# Tuning a nanobody against a thioredoxin-like fold protein

The surface covered by this nanobody was mostly helical, with a short loop alongside, and mixed charged side chains with hydrophobic ones. It belonged to the target, a thioredoxin-like fold domain-containing protein, possibly represented here by a single domain. All structures and outcomes below were computed, and none was tested experimentally.

Target sequence: MKKIEVLGTGCKKCTVTAEQITTIAKELGTDVEVTKVTDPQIIMQYQVMSTPAVAVNGKLAHSGGIPDRKKIEAILKA

Starting nanobody: QVQLVESGGGLVQVGGSLRLSCVVSGSVSDNYYIGWYRQAPGKRREMVADIDSSGNPEYAGSVKGRFTISRDNAKKTSYLQMNNVKPEDTGVYYCRLLTFGDYWGQGTQVTVSS

Folding the sequences together gives this model.
């Protein structure tokens, strides 16, 4: 099971990102736990420049906005 | 490419009604956010109403009870029904799509006159 963290202050883009990851994980049959992380101290530990960002098992995988489908698929297959 | 085309804007009298449409073209997922925003001269763009991917609407307090957002997923179209319009509803109305990106339409002018 992959632990996916969507990093951001709870904006609409962050919510959509979490939903898109969950949907694609179901399509691919990948077992995931998707959590939205809004705590600024936790977000700062990942040293992201802009949100939403995505971390996989505690390691940053994406930042700078809503990931496209290809990026989500890559995140889930890694 | 994803494109948003707004229509239905124009002149409307205070207390009147107007229906805005936003047609989405291009490839989108089944679970997307669609929203209507507006900008009056000299003011920041503000959310008016939106529908999350689960179909749950949300409204700004200033329009609650007067405006209704809806969408038709088969037609890839969102509607904003504006009832009992007020002078403060004047502005440029934009639709916004959040899917595998953040997309905006070009806007449609709504002018409320007495």
């Amino acid at each position: 099971m992959k632990k996916i963290e969507v990093l951001g202050t709870g904006c609409k883009k962050c919510t959509v990102t979490a939903e898109q990851i969950t949907t694609i994980a179901k399509e691919l049959g990948t077992d995931v736990e998707v959590t939205k992380v809004t705590d600024p101290q936790i977000i700062m530990q990942y040293q992201v420049m802009s949100t939403p960002a995505v971390a996989v098992n505690g390691k940053l995988a994406h930042s700078g906005g809503i990931p496209d489908r290809k990026k989500i698929e890559a995140i889930l297959k890694a | 490419q994803v494109q948003l085309v707004e229509s239905g804007g124009g002149l409307v009298q205070v207390g009147g009604s107007l229906r805005l449409s936003c047609v989405v073209s291009g490839s989108v997922s089944d679970n997307y956010y669609i929203g209507w925003y507006r900008q009056a001269p000299g003011k920041r763009r503000e959310m008016v109403a939106d529908i999350d991917s689960s179909g749950n609407p949300e409204y700004a307090g200033s329009v609650k009870g007067r405006f209704t957002i809806s969408r038709d997923n088969a037609k890839k179209t969102s509607y904003l029904q504006m009832n009992n319009v007020k002078p403060e509803d004047t502005g440029v109305y934009y639709c916004r799509l959040l899917t595998f990106g953040d997309y905006w339409g070009q806007g449609t002018q709504v002018t409320v006159s007495s």

Numbering ran sequentially along each chain, without an antibody numbering scheme. The binder's CDR1 and CDR2 loops met target K12, E19, Q20 and T23, while CDR3 stretched from target K12 and K13 to I24, R69 and I72. Each candidate carried one or two swaps in the binder and was compared with the parent sequence, the best design up to that point.

## F100N/G101I

Placed in the parent sequence, F100N/G101I shifted predicted binding very unfavorably. In CDR3, binder F100 had rested against target Q20, I24, D68, R69 and I72, while binder G101 grazed target I66. The candidate had no reliable pose. Losing the aromatic ring or crowding the glycine position could each have been responsible.

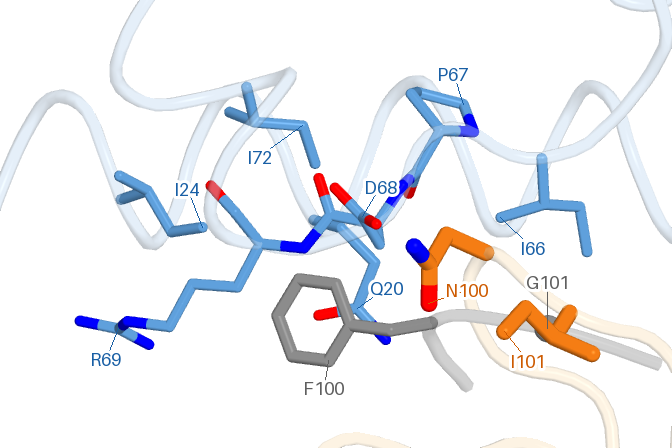
F100N/G101I near target Q20, I24, I66, R69 and I72, with old side chains gray, new ones orange and target residues blue. Only one of the repeated predictions is pictured each time, with dashes for its possible hydrogen bonds; the text goes by what most predictions agree on, which may be fewer bonds.

## D50S/G101Q

With D50S/G101Q introduced, predicted affinity fell steeply. Binder D50, in CDR2, had formed a salt bridge with target K12, which neutral serine cannot do. Glutamine also added bulk at binder position 101. No dependable pose emerged, and the two effects could not be separated.

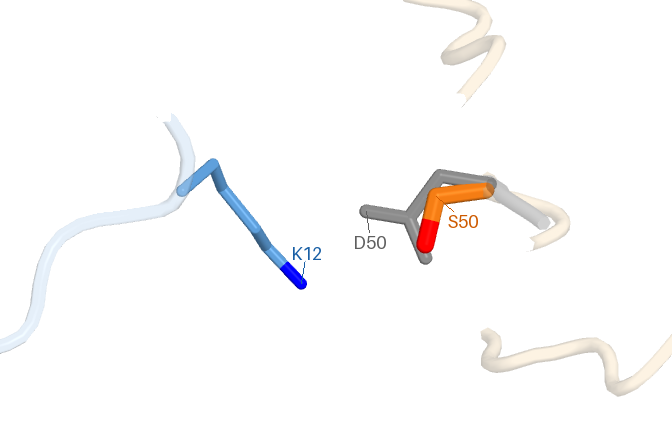
D50S beside target K12.

## Y33F/S53A

Y33F/S53A seemed to leave predicted affinity lower. Binder Y33, in CDR1, had leaned on target K12, and binder S53, in CDR2, had hydrogen-bonded to target E19. Each swap removed a hydroxyl, so lost polar interactions were a plausible cause, though the candidate's placement was too uncertain to tell.

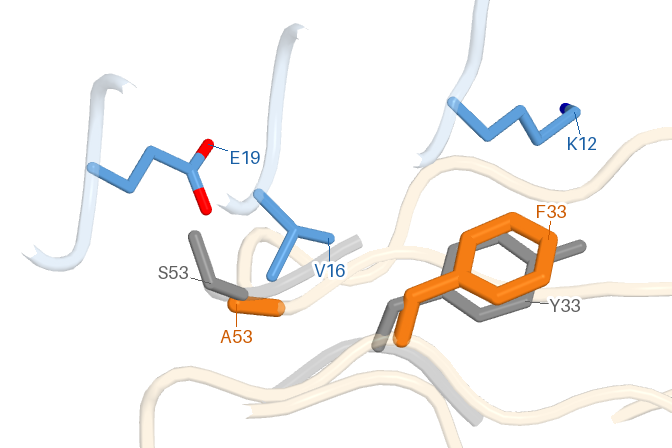
Y33F/S53A with target K12, V16 and E19.

## R96Y

In the computational screen, R96Y was predicted to weaken binding greatly. Binder R96, in CDR3, had sat close to target K13, an apparently unfavorable pairing of positive charges. Yet replacing it left no trustworthy pose. The contacts did not explain this; arginine may have supported the loop's shape.

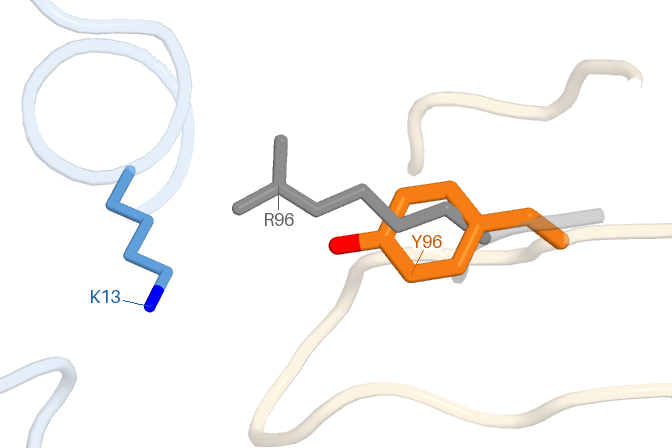
R96Y beside target K13.

## S29G/L98D

For S29G/L98D, predicted binding moved sharply downward, and the pose became uncertain. Binder S29, in CDR1, had hydrogen-bonded to target Q20. Binder L98, in CDR3, had nestled among target K12, K13, V16 and I66. Despite the lysines, aspartate probably suited this partly hydrophobic site poorly, although the lost serine may also have mattered.

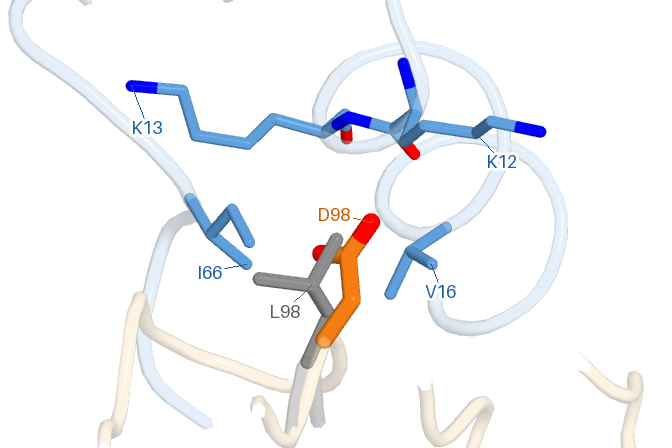
L98D among target K12, K13, V16 and I66.

## S53G/E58D

S53G/E58D appeared to impair predicted binding. In CDR2, the hydrogen bond from binder S53 to target E19 dwindled to a faint touch. Binder E58 had formed a salt bridge with target K12, but the shorter aspartate made no lasting contact, suggesting that reach mattered as well as charge.

Elsewhere, binder N31 lost its backbone hydrogen bond to target Q20. A new salt bridge between binder D102 and target K13 evidently did not compensate.

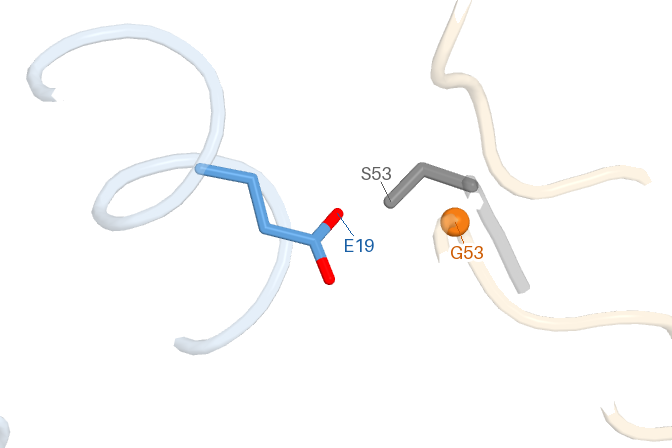
S53G beside target E19.

## N31L/G55D

Added to the parent sequence, N31L/G55D shifted predicted binding favorably. Binder N31, in CDR1, had hydrogen-bonded to target Q20 and T23, whereas leucine made no persistent contact. Binder position 55, in CDR2, had none before or after.

The gain may have been indirect: neighboring binder Y32 now lay against target V16, E19 and Q20, while binder D102 stopped packing against target K13. Neither swap could be credited alone, and both were carried forward.

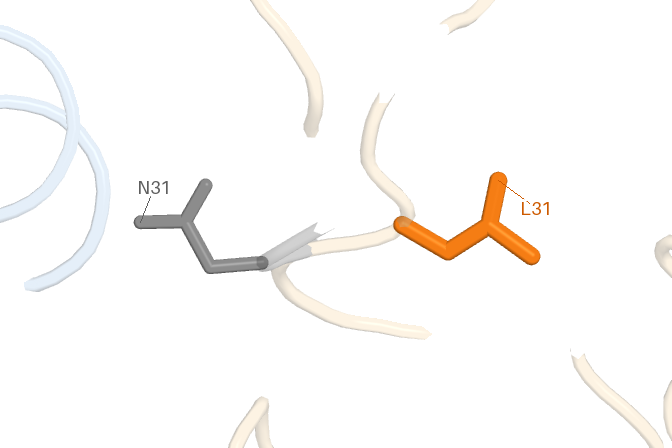
N31L, with no target residue near enough to be drawn.

## R96L/F100W

Once R96L/F100W was introduced, computed affinity dropped severely, with no credible pose. Leucine removed the binder's positive charge near target K13. Binder F100 had occupied the site around target I24 and I72, and by now also made a backbone hydrogen bond to target Q20. Tryptophan may have been too large, but losing R96 had already proved costly in R96Y.

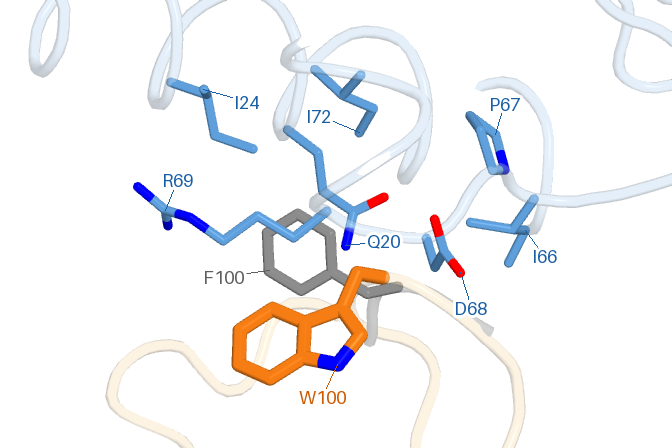
F100W among target Q20, I24, D68, R69 and I72.

## Y32I/G101D

Y32I/G101D seemed to leave modelled affinity much lower. Isoleucine replaced the flat ring that binder Y32 had laid across target V16, E19 and Q20, and aspartate brought charge to a position that had skimmed target I66. Either could have disturbed the fit, and the complex was not convincingly resolved.

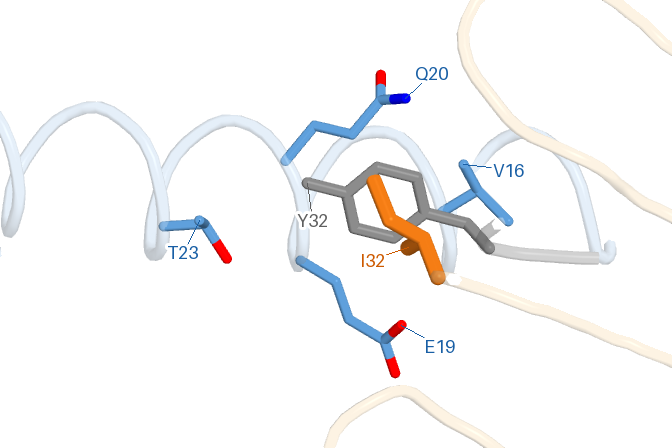
Y32I with target V16, E19, Q20 and T23.

## L98Y/T99Y

The screen predicted that L98Y/T99Y would strengthen binding. Binder Y98 kept leucine's partners, target K12, K13, V16 and I66, and its broader ring may have covered their nonpolar portions better. Next along CDR3, T99 had only brushed target Q20, while Y99 also brushed target R69. Both swaps entered the parent sequence, their separate shares unknown.

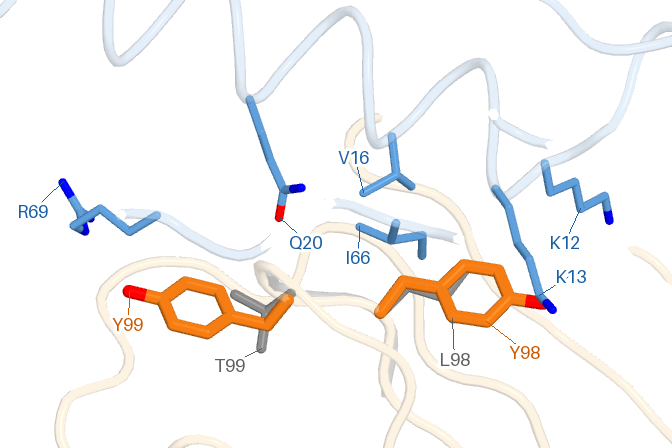
L98Y/T99Y with target K12, K13, V16, Q20, I66 and R69.

## Y99L

For Y99L, the predicted direction of binding was downward. Leucine kept the light contact with target Q20 but lost the one with target R69. Aromatic rings pair well with arginine, so tyrosine's longer reach may have helped even at this glancing position.

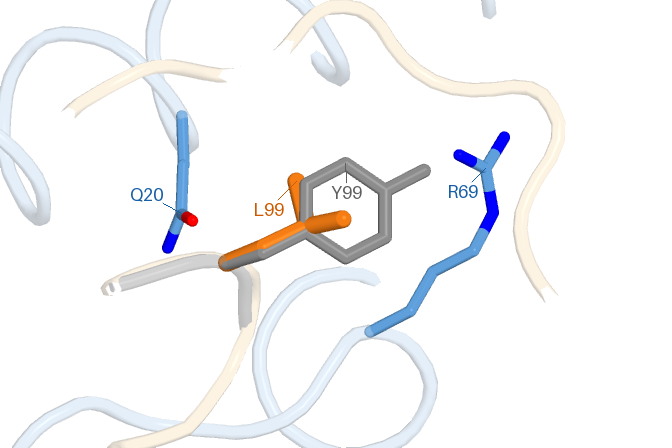
Y99L near target Q20 and R69.

## F100R

F100R appeared to damage modelled binding badly, leaving no reliable pose. A positive side chain replaced the ring that had fitted against target I24 and I72, next to the positive target R69. As with asparagine earlier, the likely problem was a polar group in a site that favored hydrophobic packing.

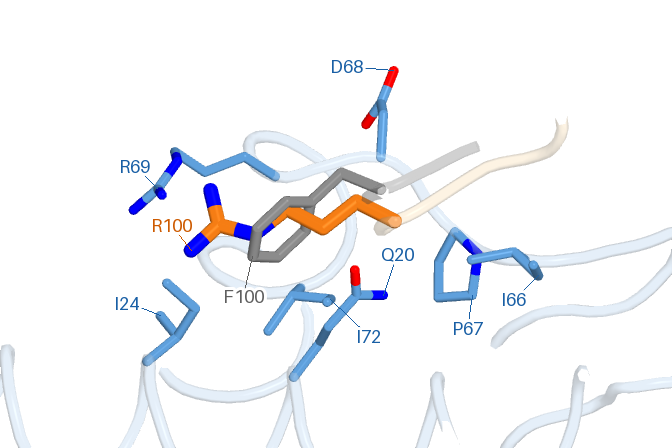
F100R among target Q20, I24, D68, R69 and I72.

## G101Y

When placed in the parent sequence, G101Y shifted predicted binding very unfavorably, and the pose was no longer dependable. Binder G101 had only grazed target I66 and P67. Glycine may have been needed for its small size or backbone flexibility, which would also fit the earlier pairs that replaced it.

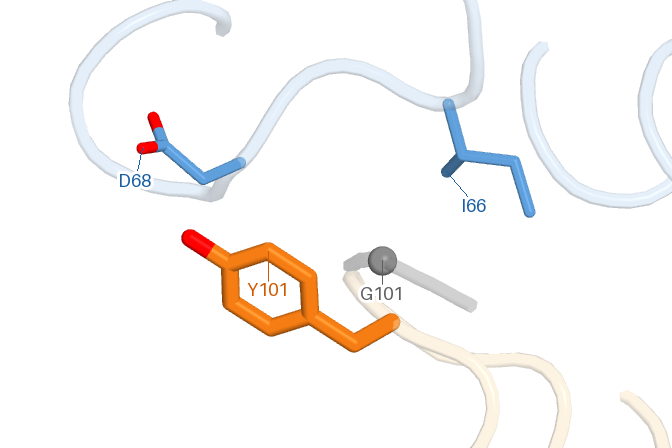
G101Y near target I66 and D68.

## Y33E/G101R

With Y33E/G101R introduced, expected affinity fell sharply. Glutamate offered target K12 an opposite charge but removed the ring of binder Y33 that had packed there. Arginine replaced the binder's glycine beside target I66 and P67. No convincing pose remained, and the glycine's loss alone might have accounted for that.

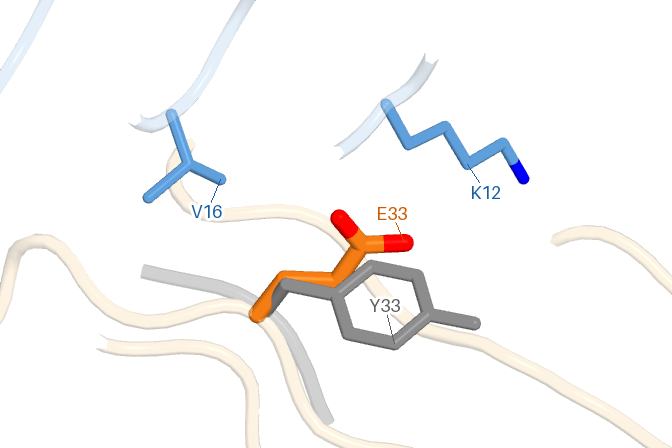
Y33E near target K12 and V16.

## D50Y

D50Y seemed to leave computed affinity lower. Tyrosine still packed against target K12 but could not keep the aspartate's salt bridge, and binder E58 lost its own as well. Binder D52 paired with that lysine instead, apparently an inadequate substitute for the original acidic arrangement.

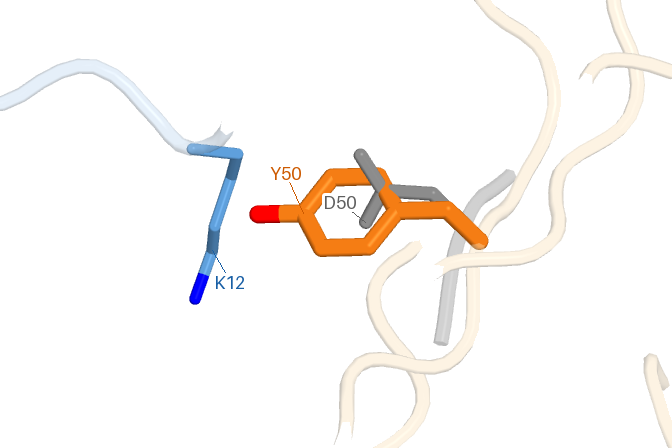
D50Y beside target K12.

## D30K

In the screen, D30K was predicted to strengthen binding. Binder D30, in CDR1, had made no consistent contact, while lysine just reached target E19. No salt bridge appeared, so the benefit probably came from exchanging a negative charge for a positive one near that glutamate. The swap was carried forward.

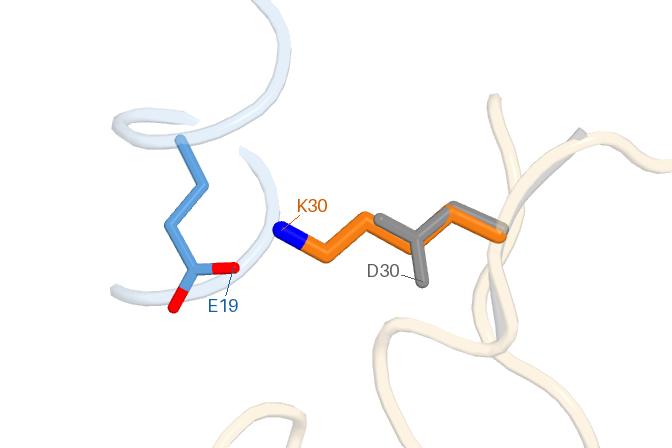
D30K near target E19.

## D102Y

For D102Y, predicted binding went steeply downward. In the parent sequence, binder D102, in CDR3, formed a salt bridge with target K13. Tyrosine removed the charge and added bulk, and the candidate could not be placed reliably. The lysine seemed to favor an acidic partner here.

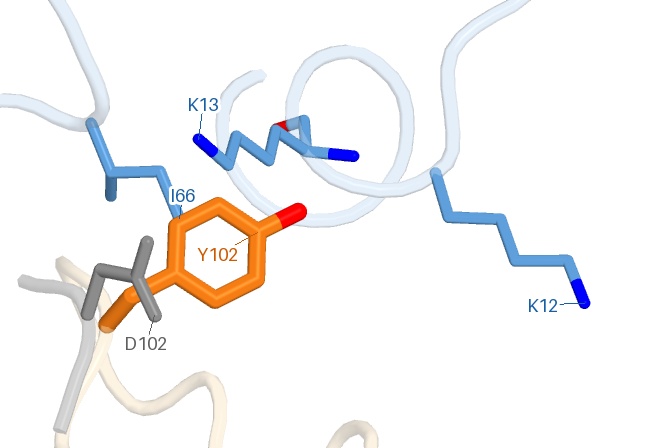
D102Y with target K12, K13 and I66.

## What this target wants from a binder

The best design carried D30K/N31L/G55D/L98Y/T99Y. It was predicted to bind far better than the starting nanobody, with a confidently modelled interface.

Final nanobody: QVQLVESGGGLVQVGGSLRLSCVVSGSVSKLYYIGWYRQAPGKRREMVADIDSSDNPEYAGSVKGRFTISRDNAKKTSYLQMNNVKPEDTGVYYCRLYYFGDYWGQGTQVTVSS

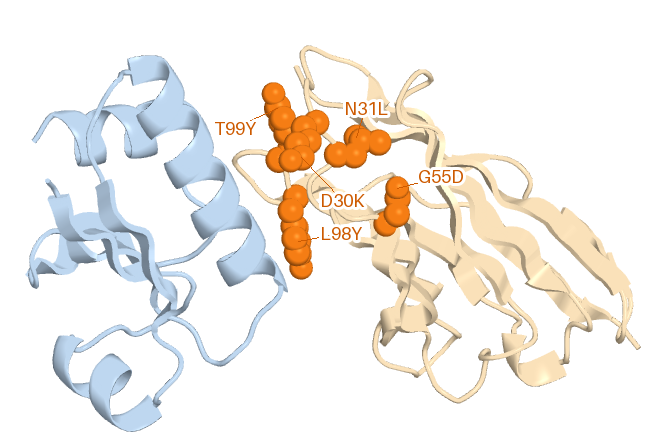
The final complex, with the target pale blue, the binder pale orange and side chains that differ from the start as orange spheres.

The predictions favored meeting the target's lysines with acids and aromatic rings together. Binder D50 and E58 paired with target K12 while binder Y33 packed against it, and binder D102 paired with target K13. Near target E19, they favored a positive charge at binder position 30 and, less certainly, the hydroxyl of binder S53.

Aromatic side chains covered the rest: binder Y32 over target V16, E19 and Q20, binder Y98 between the target's lysines, V16 and I66, and binder F100 against target I24, R69 and I72. At binder position 99, tyrosine was preferred to leucine. Support for Y32, Y33, E58 and Y98 came from paired swaps and contacts, so it remained tentative.

The predictions argued against polar replacements for binder F100, against stripping the acids that faced the lysines, and against adding a side chain at binder G101. They also favored keeping binder R96, despite the like charge beside it.